A tyrosine stands out from the first helix of this site, with small hydrophobic side chains, arginines and acidic residues for neighbours. It belongs to the target, the DNA starvation/stationary phase protection protein from an Acidimicrobiia bacterium, which is paired here with a 70-residue minibinder.

Target sequence: MSESDAAATTEVGGYRLQLTLVDLIDLTLQTQHVRWNLVDEESLRTQLDDFDALVRAGSDSVAGRLRELGVPPDGRIGTAYQDLLFEPLPPGPLDASRALTAFSHRLTQFGRRMSESMQILEESDPESRGVLLALHGEITQWTDRLAVGS

Starting binder: NRRIRHLKEIVEKYRNSFSEEDLKELEELIEFFEKLVESSDDDDGGFSEDELIDIYDQIWILLAKKLNKR

Computed backbone of the complex, before any changes:
């Protein structure tokens, strides 16, 4: 692979990791939004606190991998807003049913994008794919517990 | 559209990493996507946001595959 081909591959992979970071920043904000606006649902609030911790750890892992690639992670809200592809979750107040529906849809969107980014990274950067695969698994496990517990 | 602009910028920056045949295919797909986005903005019968995101990501997957063939 020529130097130009390697640079292109790194830039494409770095962009996909940066998009994942943007999506995780959005998930952090949407989790807070839902948590603040839930009506009479303490169990779901506790589950959302667990999700917040998971997403924050995922953000650290993705940002760490970007740094290893020599790509400065961009966590600024202005950048996230400009690059975000997902529509915001509905405004409050939210009952548990509406919150779960909206949140599940967002997680499906995020999971699909993560799977596509893993496909892009499969041959060129298996280590980065591994970071995303681990995160995808943790989110899936959390989602499975949410569906059972609701 | 920022997404269309970004795709065009990557293709132009790394033109030498693609064959003429692959460039033609990518440029046609980007143009097709551009028309879909314009149609969706101006027309109630356009593609949903989720569908447009999917198409955008599929173009990136194809682009990555073409880079890896070399």

Every structure and outcome below reflects how a prediction model sees the interface, with nothing measured at the bench.

That tyrosine is the target's Tyr15, and the starting binder meets it with His6 from helix 1 and with Tyr56 and Trp60 from helix 3. Helix 1 also reaches the target's N-terminal end and the stretch around its Leu85, while helix 3 lies against the target helix carrying Arg113 and Glu116. Each variant makes one or two swaps in the incumbent, the best binder so far, and is compared with it.

## Variant 1: Tyr14 and Asp57

With leucine in place of Tyr14 and tyrosine in place of Asp57, predicted affinity decreases sharply. The model cannot place this binder reliably, so only the old contacts offer clues. Tyr14 rests on the target's Ala7 and Ala8 and hydrogen-bonds to its Glu11, while Asp57 forms salt bridges with the target's Arg16 and Arg113. Leucine lacks the hydroxyl and tyrosine lacks the charge, and either loss could be responsible.

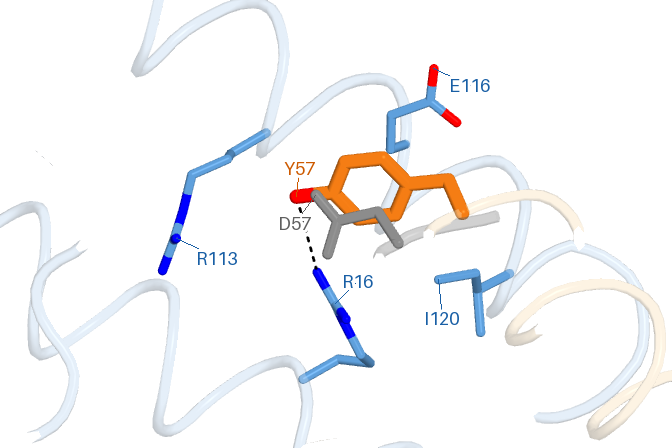
Tyrosine in place of Asp57, with the old side chain gray, the new one orange, and the target's Arg16, Arg113, Glu116 and Ile120 blue. These views use one predicted model apiece and draw its polar contacts as dashes; the description keeps to bonds found in a majority of the models.

## Variant 2: His6 and Ser17

Helix 1 takes valine in place of His6 and asparagine in place of Ser17, and the result is expected to be a stronger binder. Valine keeps the contact with the target's Tyr15. Asparagine, like serine, hydrogen-bonds to the target's Ser4 and Asp5, but its longer amide side chain also settles against Ser4 and bonds to its backbone.

Elsewhere, the binder's Trp60 gains contact with the target's Arg16, and its Tyr56 gives up a hydrogen bond to the target's Tyr15. Asparagine's reach may explain the gain, though the swaps cannot be separated here. Both carry forward in the new incumbent.

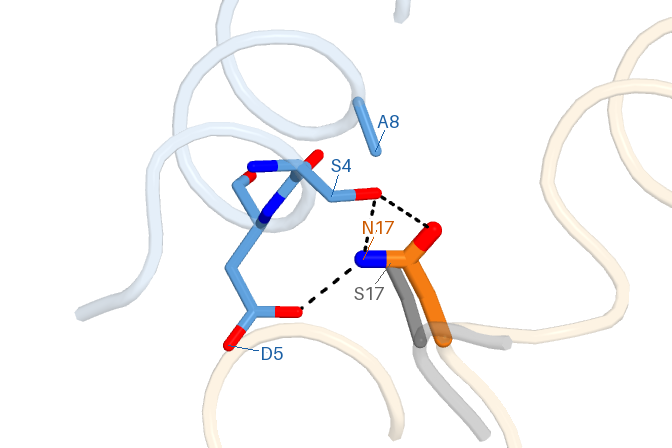
Asparagine in place of Ser17, beside the target's Ser4, Asp5 and Ala8.

## Variant 3: Asp54 and Trp60

Lysine in place of Asp54 and isoleucine in place of Trp60 make the design far less likely to bind, by the model. No dependable arrangement of the chains emerges. In the incumbent, Trp60 spreads its broad ring over the target's Val12, Tyr15 and Arg16, a surface isoleucine probably cannot cover. Lysine may add to the trouble by putting a positive charge where Asp54 pairs with the target's Arg112.

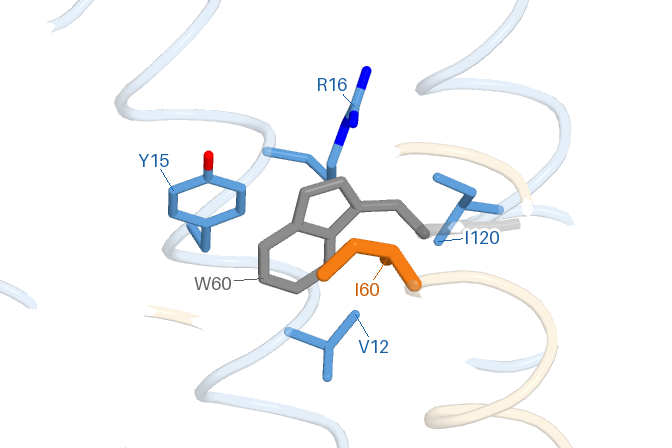
Isoleucine in place of Trp60, among the target's Val12, Tyr15, Arg16 and Ile120.

## Variant 4: Glu12 and Asn17

This variant has arginine in place of Glu12 and serine in place of Asn17, and predicted affinity decreases. Binder position 12 makes no lasting contact with either side chain. The restored serine still bonds to the target's Asp5 but loses asparagine's hold on the neighbouring Ser4. That supports a role for asparagine, although an indirect effect of the charge reversal remains possible.

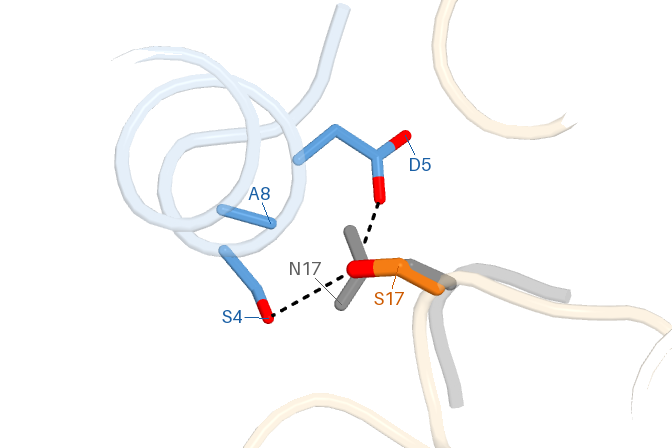
Serine in place of Asn17, near the target's Ser4, Asp5 and Ala8.

## Variant 5: Arg3 and Tyr56

With lysine in place of Arg3 and arginine in place of Tyr56, the design is expected to be a much weaker binder. Both original residues lean on the target's Leu85, and the model is unsure where the variant sits. Trading an aromatic ring for a charge beside a leucine looks the harsher change, but neither swap is tested alone.

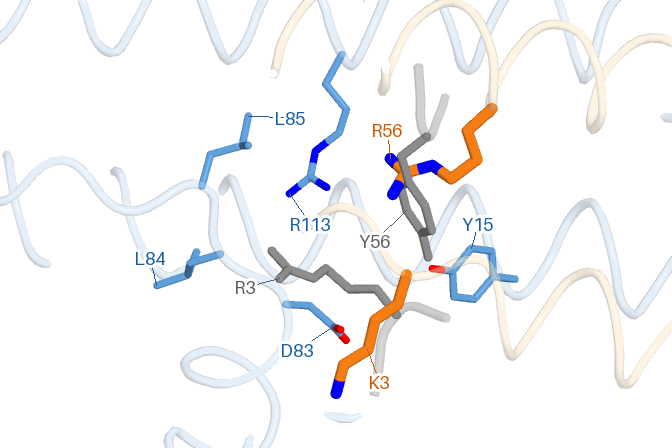
Lysine in place of Arg3 and arginine in place of Tyr56, with the target's Tyr15, Asp83, Leu85 and Arg113.

## Variant 6: Arg3

Proline goes in place of Arg3, and predicted affinity increases sharply. Arginine lies against the target's Leu85, whereas proline fits against both its Asp83 and Leu85. The binder's Ile10 and Glu49 also pick up packing with the target's Glu11 and Phe86, respectively.

Proline disrupts the middle of a helix but is comfortable in the first turn, where its nitrogen need not donate a helical hydrogen bond. Its rigid ring plausibly steadies the start of helix 1 while offering a compact nonpolar surface. This variant becomes the incumbent.

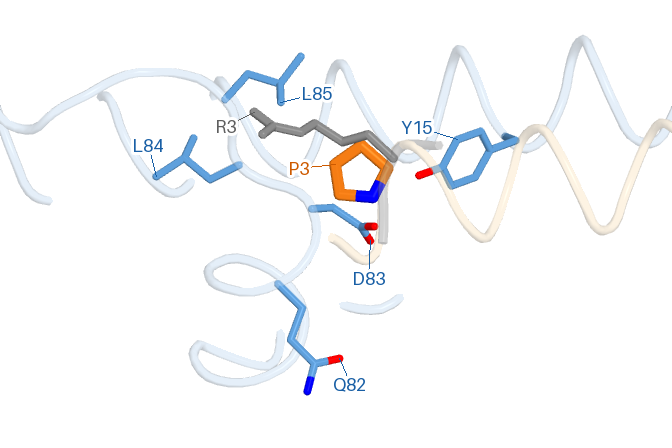
Proline in place of Arg3, alongside the target's Tyr15 and Gln82 through Leu85.

## Variant 7: Asp50 and Tyr56

Tyrosine in place of Asp50, together with leucine in place of Tyr56, leaves the design less likely to bind, by the model. Asp50 hydrogen-bonds to the target's His105 and touches its Gln109. The new tyrosine lies against the target's Phe86, His105 and Gln109 and bonds to its Arg106, but the leucine only grazes the target's Leu85. Lost packing at binder position 56 may outweigh the new contacts, or those contacts may be worth less than they look.

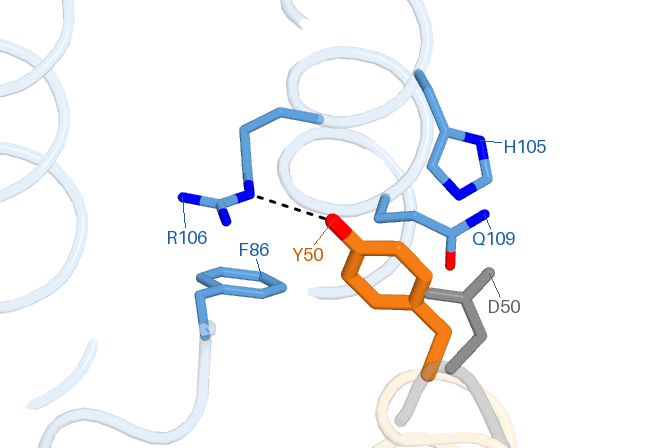
Tyrosine in place of Asp50, with the target's Phe86, His105, Arg106 and Gln109.

## Variant 8: Asp54 and Gln58

Helix 3 receives arginine in place of Asp54 and lysine in place of Gln58, and predicted affinity is essentially unchanged. The salt bridge to the target's Arg112 becomes a contact between like charges, and the hydrogen bond from Gln58 to the target's Glu116 fades to a faint touch. The binder's Asp50 switches to pairing with that arginine, which may compensate. The incumbent stays.

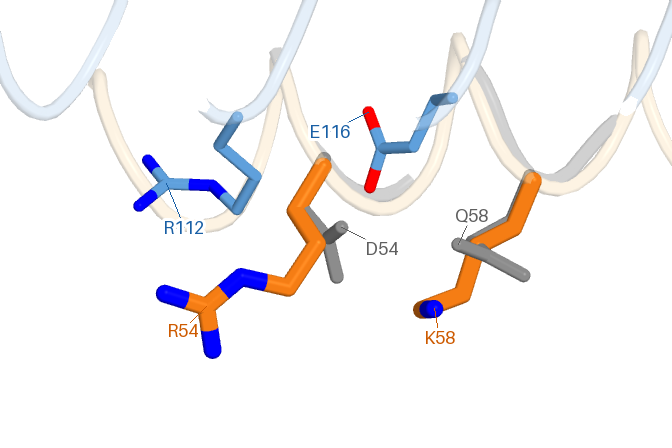
Arginine in place of Asp54 and lysine in place of Gln58, opposite the target's Arg112 and Glu116.

## Variant 9: Ile61

With lysine in place of Ile61, the design is expected to be a weaker binder. Isoleucine nestles against the target's Glu116, Gln119 and Ile120. Lysine keeps those neighbours and adds a salt bridge to the glutamate and a hydrogen bond to the glutamine, so the contacts alone do not explain the decline. Perhaps the new bonds fail to repay the cost of drawing a charge partly out of water.

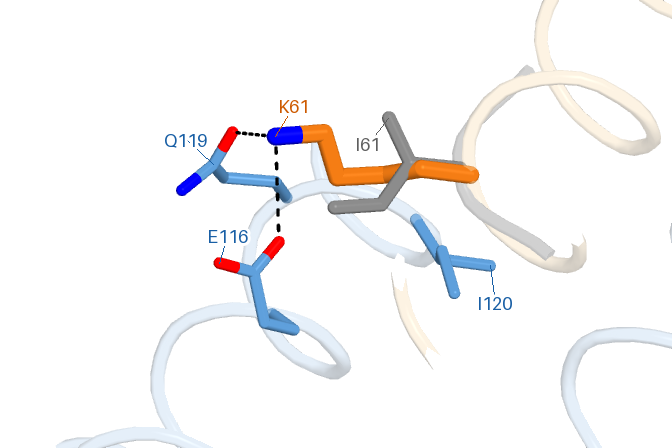
Lysine in place of Ile61, beside the target's Glu116, Gln119 and Ile120.

## Variant 10: Ile10 and Asp50

Asparagine in place of Ile10 and histidine in place of Asp50 bring a large decrease in predicted affinity. The model finds no convincing way to seat the binder. Ile10 normally lies along the target's Glu11, and a polar replacement may loosen that packing or helix 1 itself. Histidine could also upset the hydrogen bond from Asp50 to the target's His105.

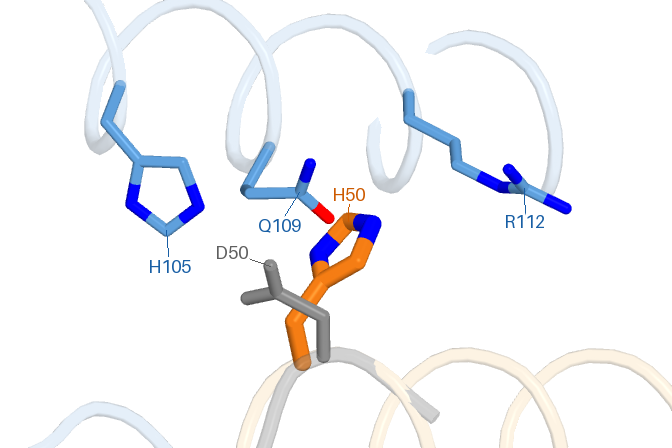
Histidine in place of Asp50, with the variant laid onto the incumbent's pose near the target's His105, Gln109 and Arg112.

## Variant 11: Val6 and Asp54

Given histidine in place of Val6 and phenylalanine in place of Asp54, the design is less likely to bind, by the model. Histidine keeps valine's packing and adds hydrogen bonds to the target's Tyr15 and Asp83. Phenylalanine gives up the salt bridge and only brushes the target's Arg112 and Glu116. A nonpolar ring stranded among charges could be the cost, but so could undoing the earlier valine swap.

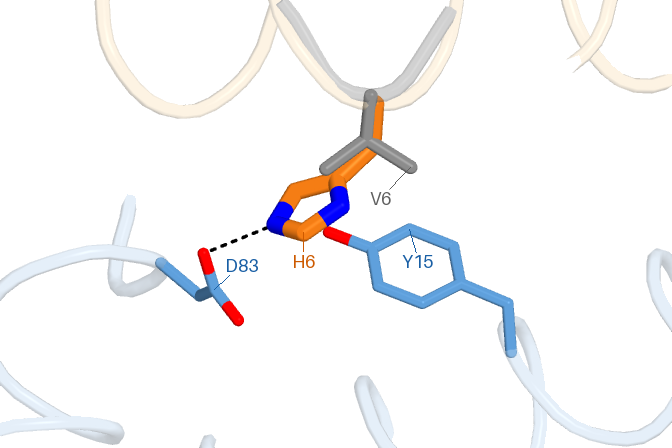
Histidine in place of Val6, next to the target's Tyr15 and Asp83.

## Variant 12: Asp50 and Ala64

Here glutamate stands in place of Asp50 and glycine in place of Ala64, and predicted affinity decreases steeply. The longer acid loses the hydrogen bond to the target's His105 and makes only marginal contact in that area. Glycine removes the methyl group that meets the target's Ile120, and its flexibility tends to destabilize helices. Both swaps may contribute.

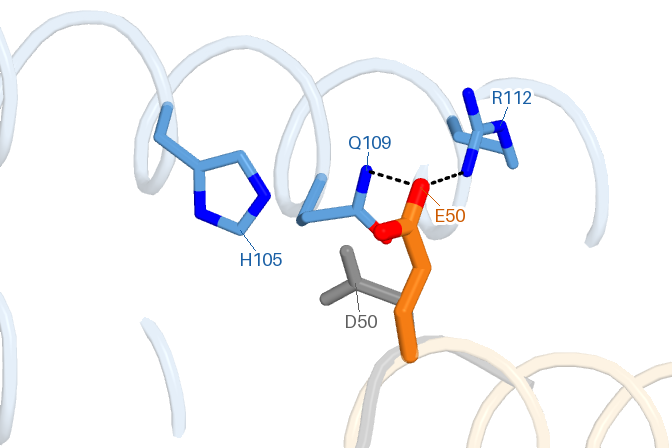
Glutamate in place of Asp50, near the target's His105, Gln109 and Arg112.

## Variant 13: Asp50 and Asp57

The variant with asparagine in place of Asp50 and alanine in place of Asp57 is expected to be a far weaker binder. Its position on the target is uncertain. Asparagine could in principle still hydrogen-bond to the target's His105, but alanine cannot replace the salt bridges to its Arg16 and Arg113. As in the first variant, suspicion falls on losing Asp57, with a second swap clouding the verdict.

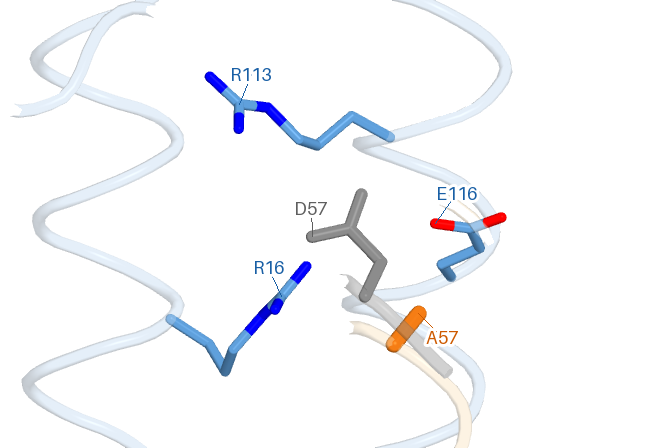
Alanine in place of Asp57, with the target's Arg16, Arg113 and Glu116.

## Variant 14: Ile53

Phenylalanine in place of Ile53 makes the design much less likely to bind, by the model. Isoleucine fits among the target's Leu85, Phe86 and Arg113, and the ring keeps the hydrophobic partners but loses the arginine. The binder's Ile10, Glu49 and Asp50 also shed packing contacts. This suggests that the extra bulk shifts the binder, and that shape matters here as well as hydrophobicity.

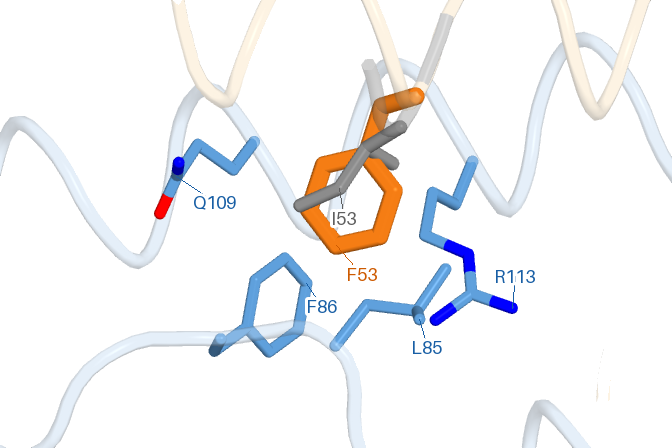
Phenylalanine in place of Ile53, among the target's Leu85, Phe86, Gln109 and Arg113.

## Variant 15: Arg70

With lysine in place of Arg70, predicted affinity holds about level. This is the binder's last residue, in a loop where arginine has no stable partner and lysine merely skims the target's Asp5. Exchanging positive side chains at the fringe probably alters little, and the swap is not kept.

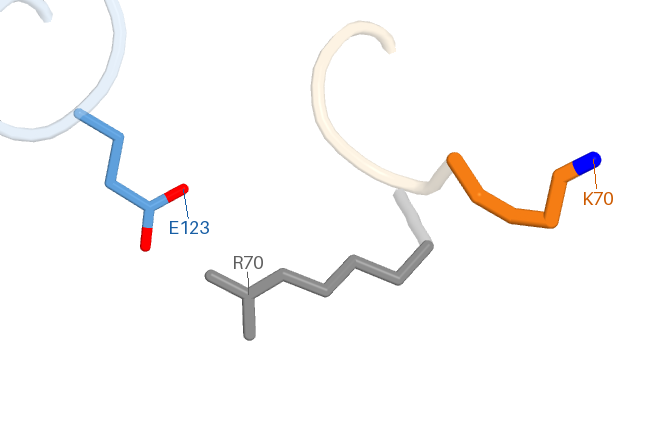
Lysine in place of Arg70, shown with the target's Glu123.

## Variant 16: Glu49

Serine in place of Glu49 leaves the design about as likely to bind, by the model. Glutamate touches the target's Phe86 and Glu87 and bonds to the latter's backbone, but it also brings negative charges close together. Serine hardly reaches that loop, so lost contact and relieved repulsion may cancel. The incumbent keeps its glutamate.

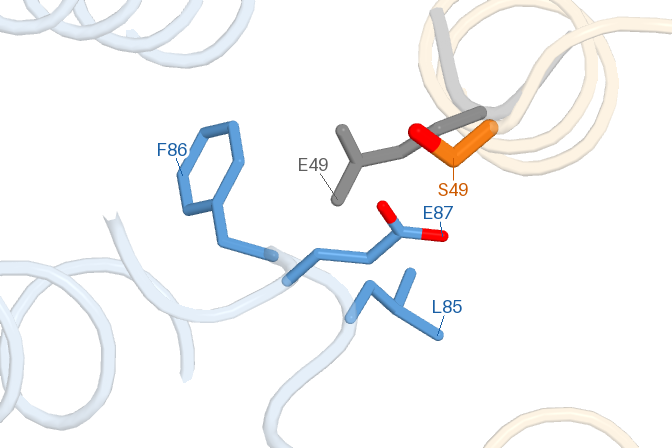
Serine in place of Glu49, beside the target's Leu85, Phe86 and Glu87.

## Variant 17: Asp57

When glutamate is put in place of Asp57, predicted affinity decreases greatly. The salt bridges to the target's Arg16 and Arg113 survive, as does the closeness to its Glu116. Farther away, the binder's Glu49 and Asp50 lose packing against the target's Phe86 and Gln109, and its Ile10 moves from the target's Glu11 to Val12. Accommodating an extra methylene may push the binder out of register, so the charge alone appears insufficient.

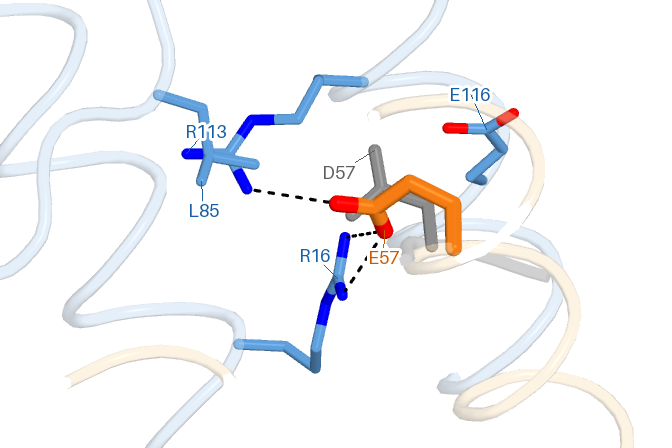
Glutamate in place of Asp57, with the target's Arg16, Leu85, Arg113 and Glu116.

## Variant 18: Asp54

With histidine in place of Asp54, the design is expected to be a binder of similar strength. The salt bridge to the target's Arg112 gives way to a hydrogen bond with its Glu116. Sitting between opposite charges, this position seems able to work with either partner. The swap is not carried forward.

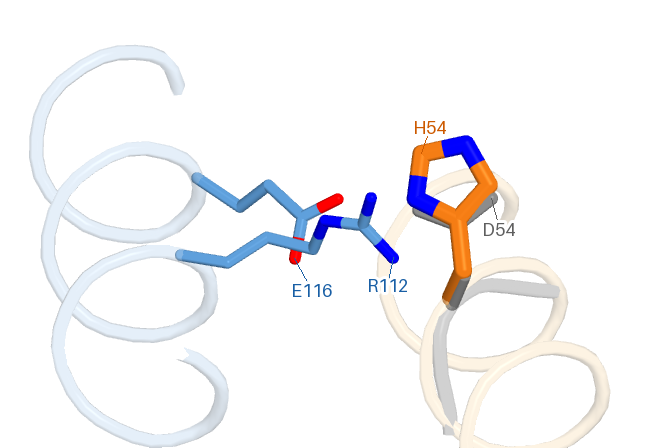
Histidine in place of Asp54, near the target's Arg112 and Glu116.

## The final design and what the target wants

The overall best is variant 6, with proline in place of Arg3, valine in place of His6 and asparagine in place of Ser17. It is expected to be a much stronger binder than the starting design, and the model is confident in its interface.

Final binder: NRPIRVLKEIVEKYRNNFSEEDLKELEELIEFFEKLVESSDDDDGGFSEDELIDIYDQIWILLAKKLNKR

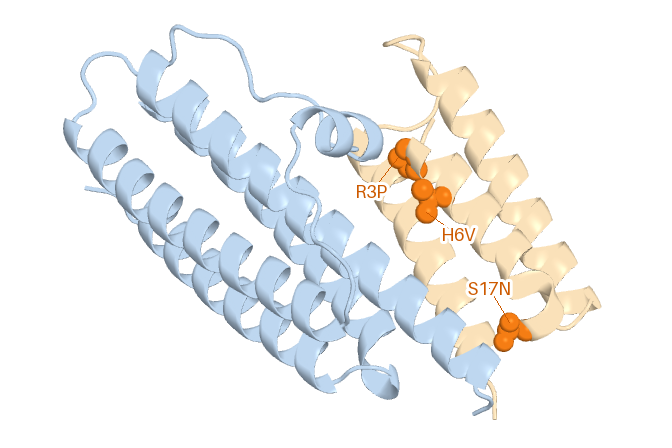
The whole final complex, with the target pale blue, the binder pale orange and the side chains that differ from the start as orange spheres.

On binder helix 1, the predictions favor proline at position 3, against the target's Asp83 and Leu85, the only gain traced to a single swap. They also favor valine at 6 against the target's Tyr15 together with asparagine at 17 bonding to its Ser4 and Asp5.

On helix 3, the clearest preferences are for aspartate at 57 between the target's Arg16 and Arg113, and for the branched hydrophobic side chain of isoleucine at 53 and 61. Paired swaps suggest, less directly, keeping the binder's aromatic Tyr14, Tyr56 and Trp60, its nonpolar Ile10 and Ala64, and its short, acidic Asp50. Binder positions 49, 54, 58 and 70 have room for some polar alternatives.

The predictions argue against a longer acid at 57, a bulky ring at 53 and a positive charge at 61. At those binder positions they favor a side chain that fits, even over one that keeps the same chemistry or adds new bonds.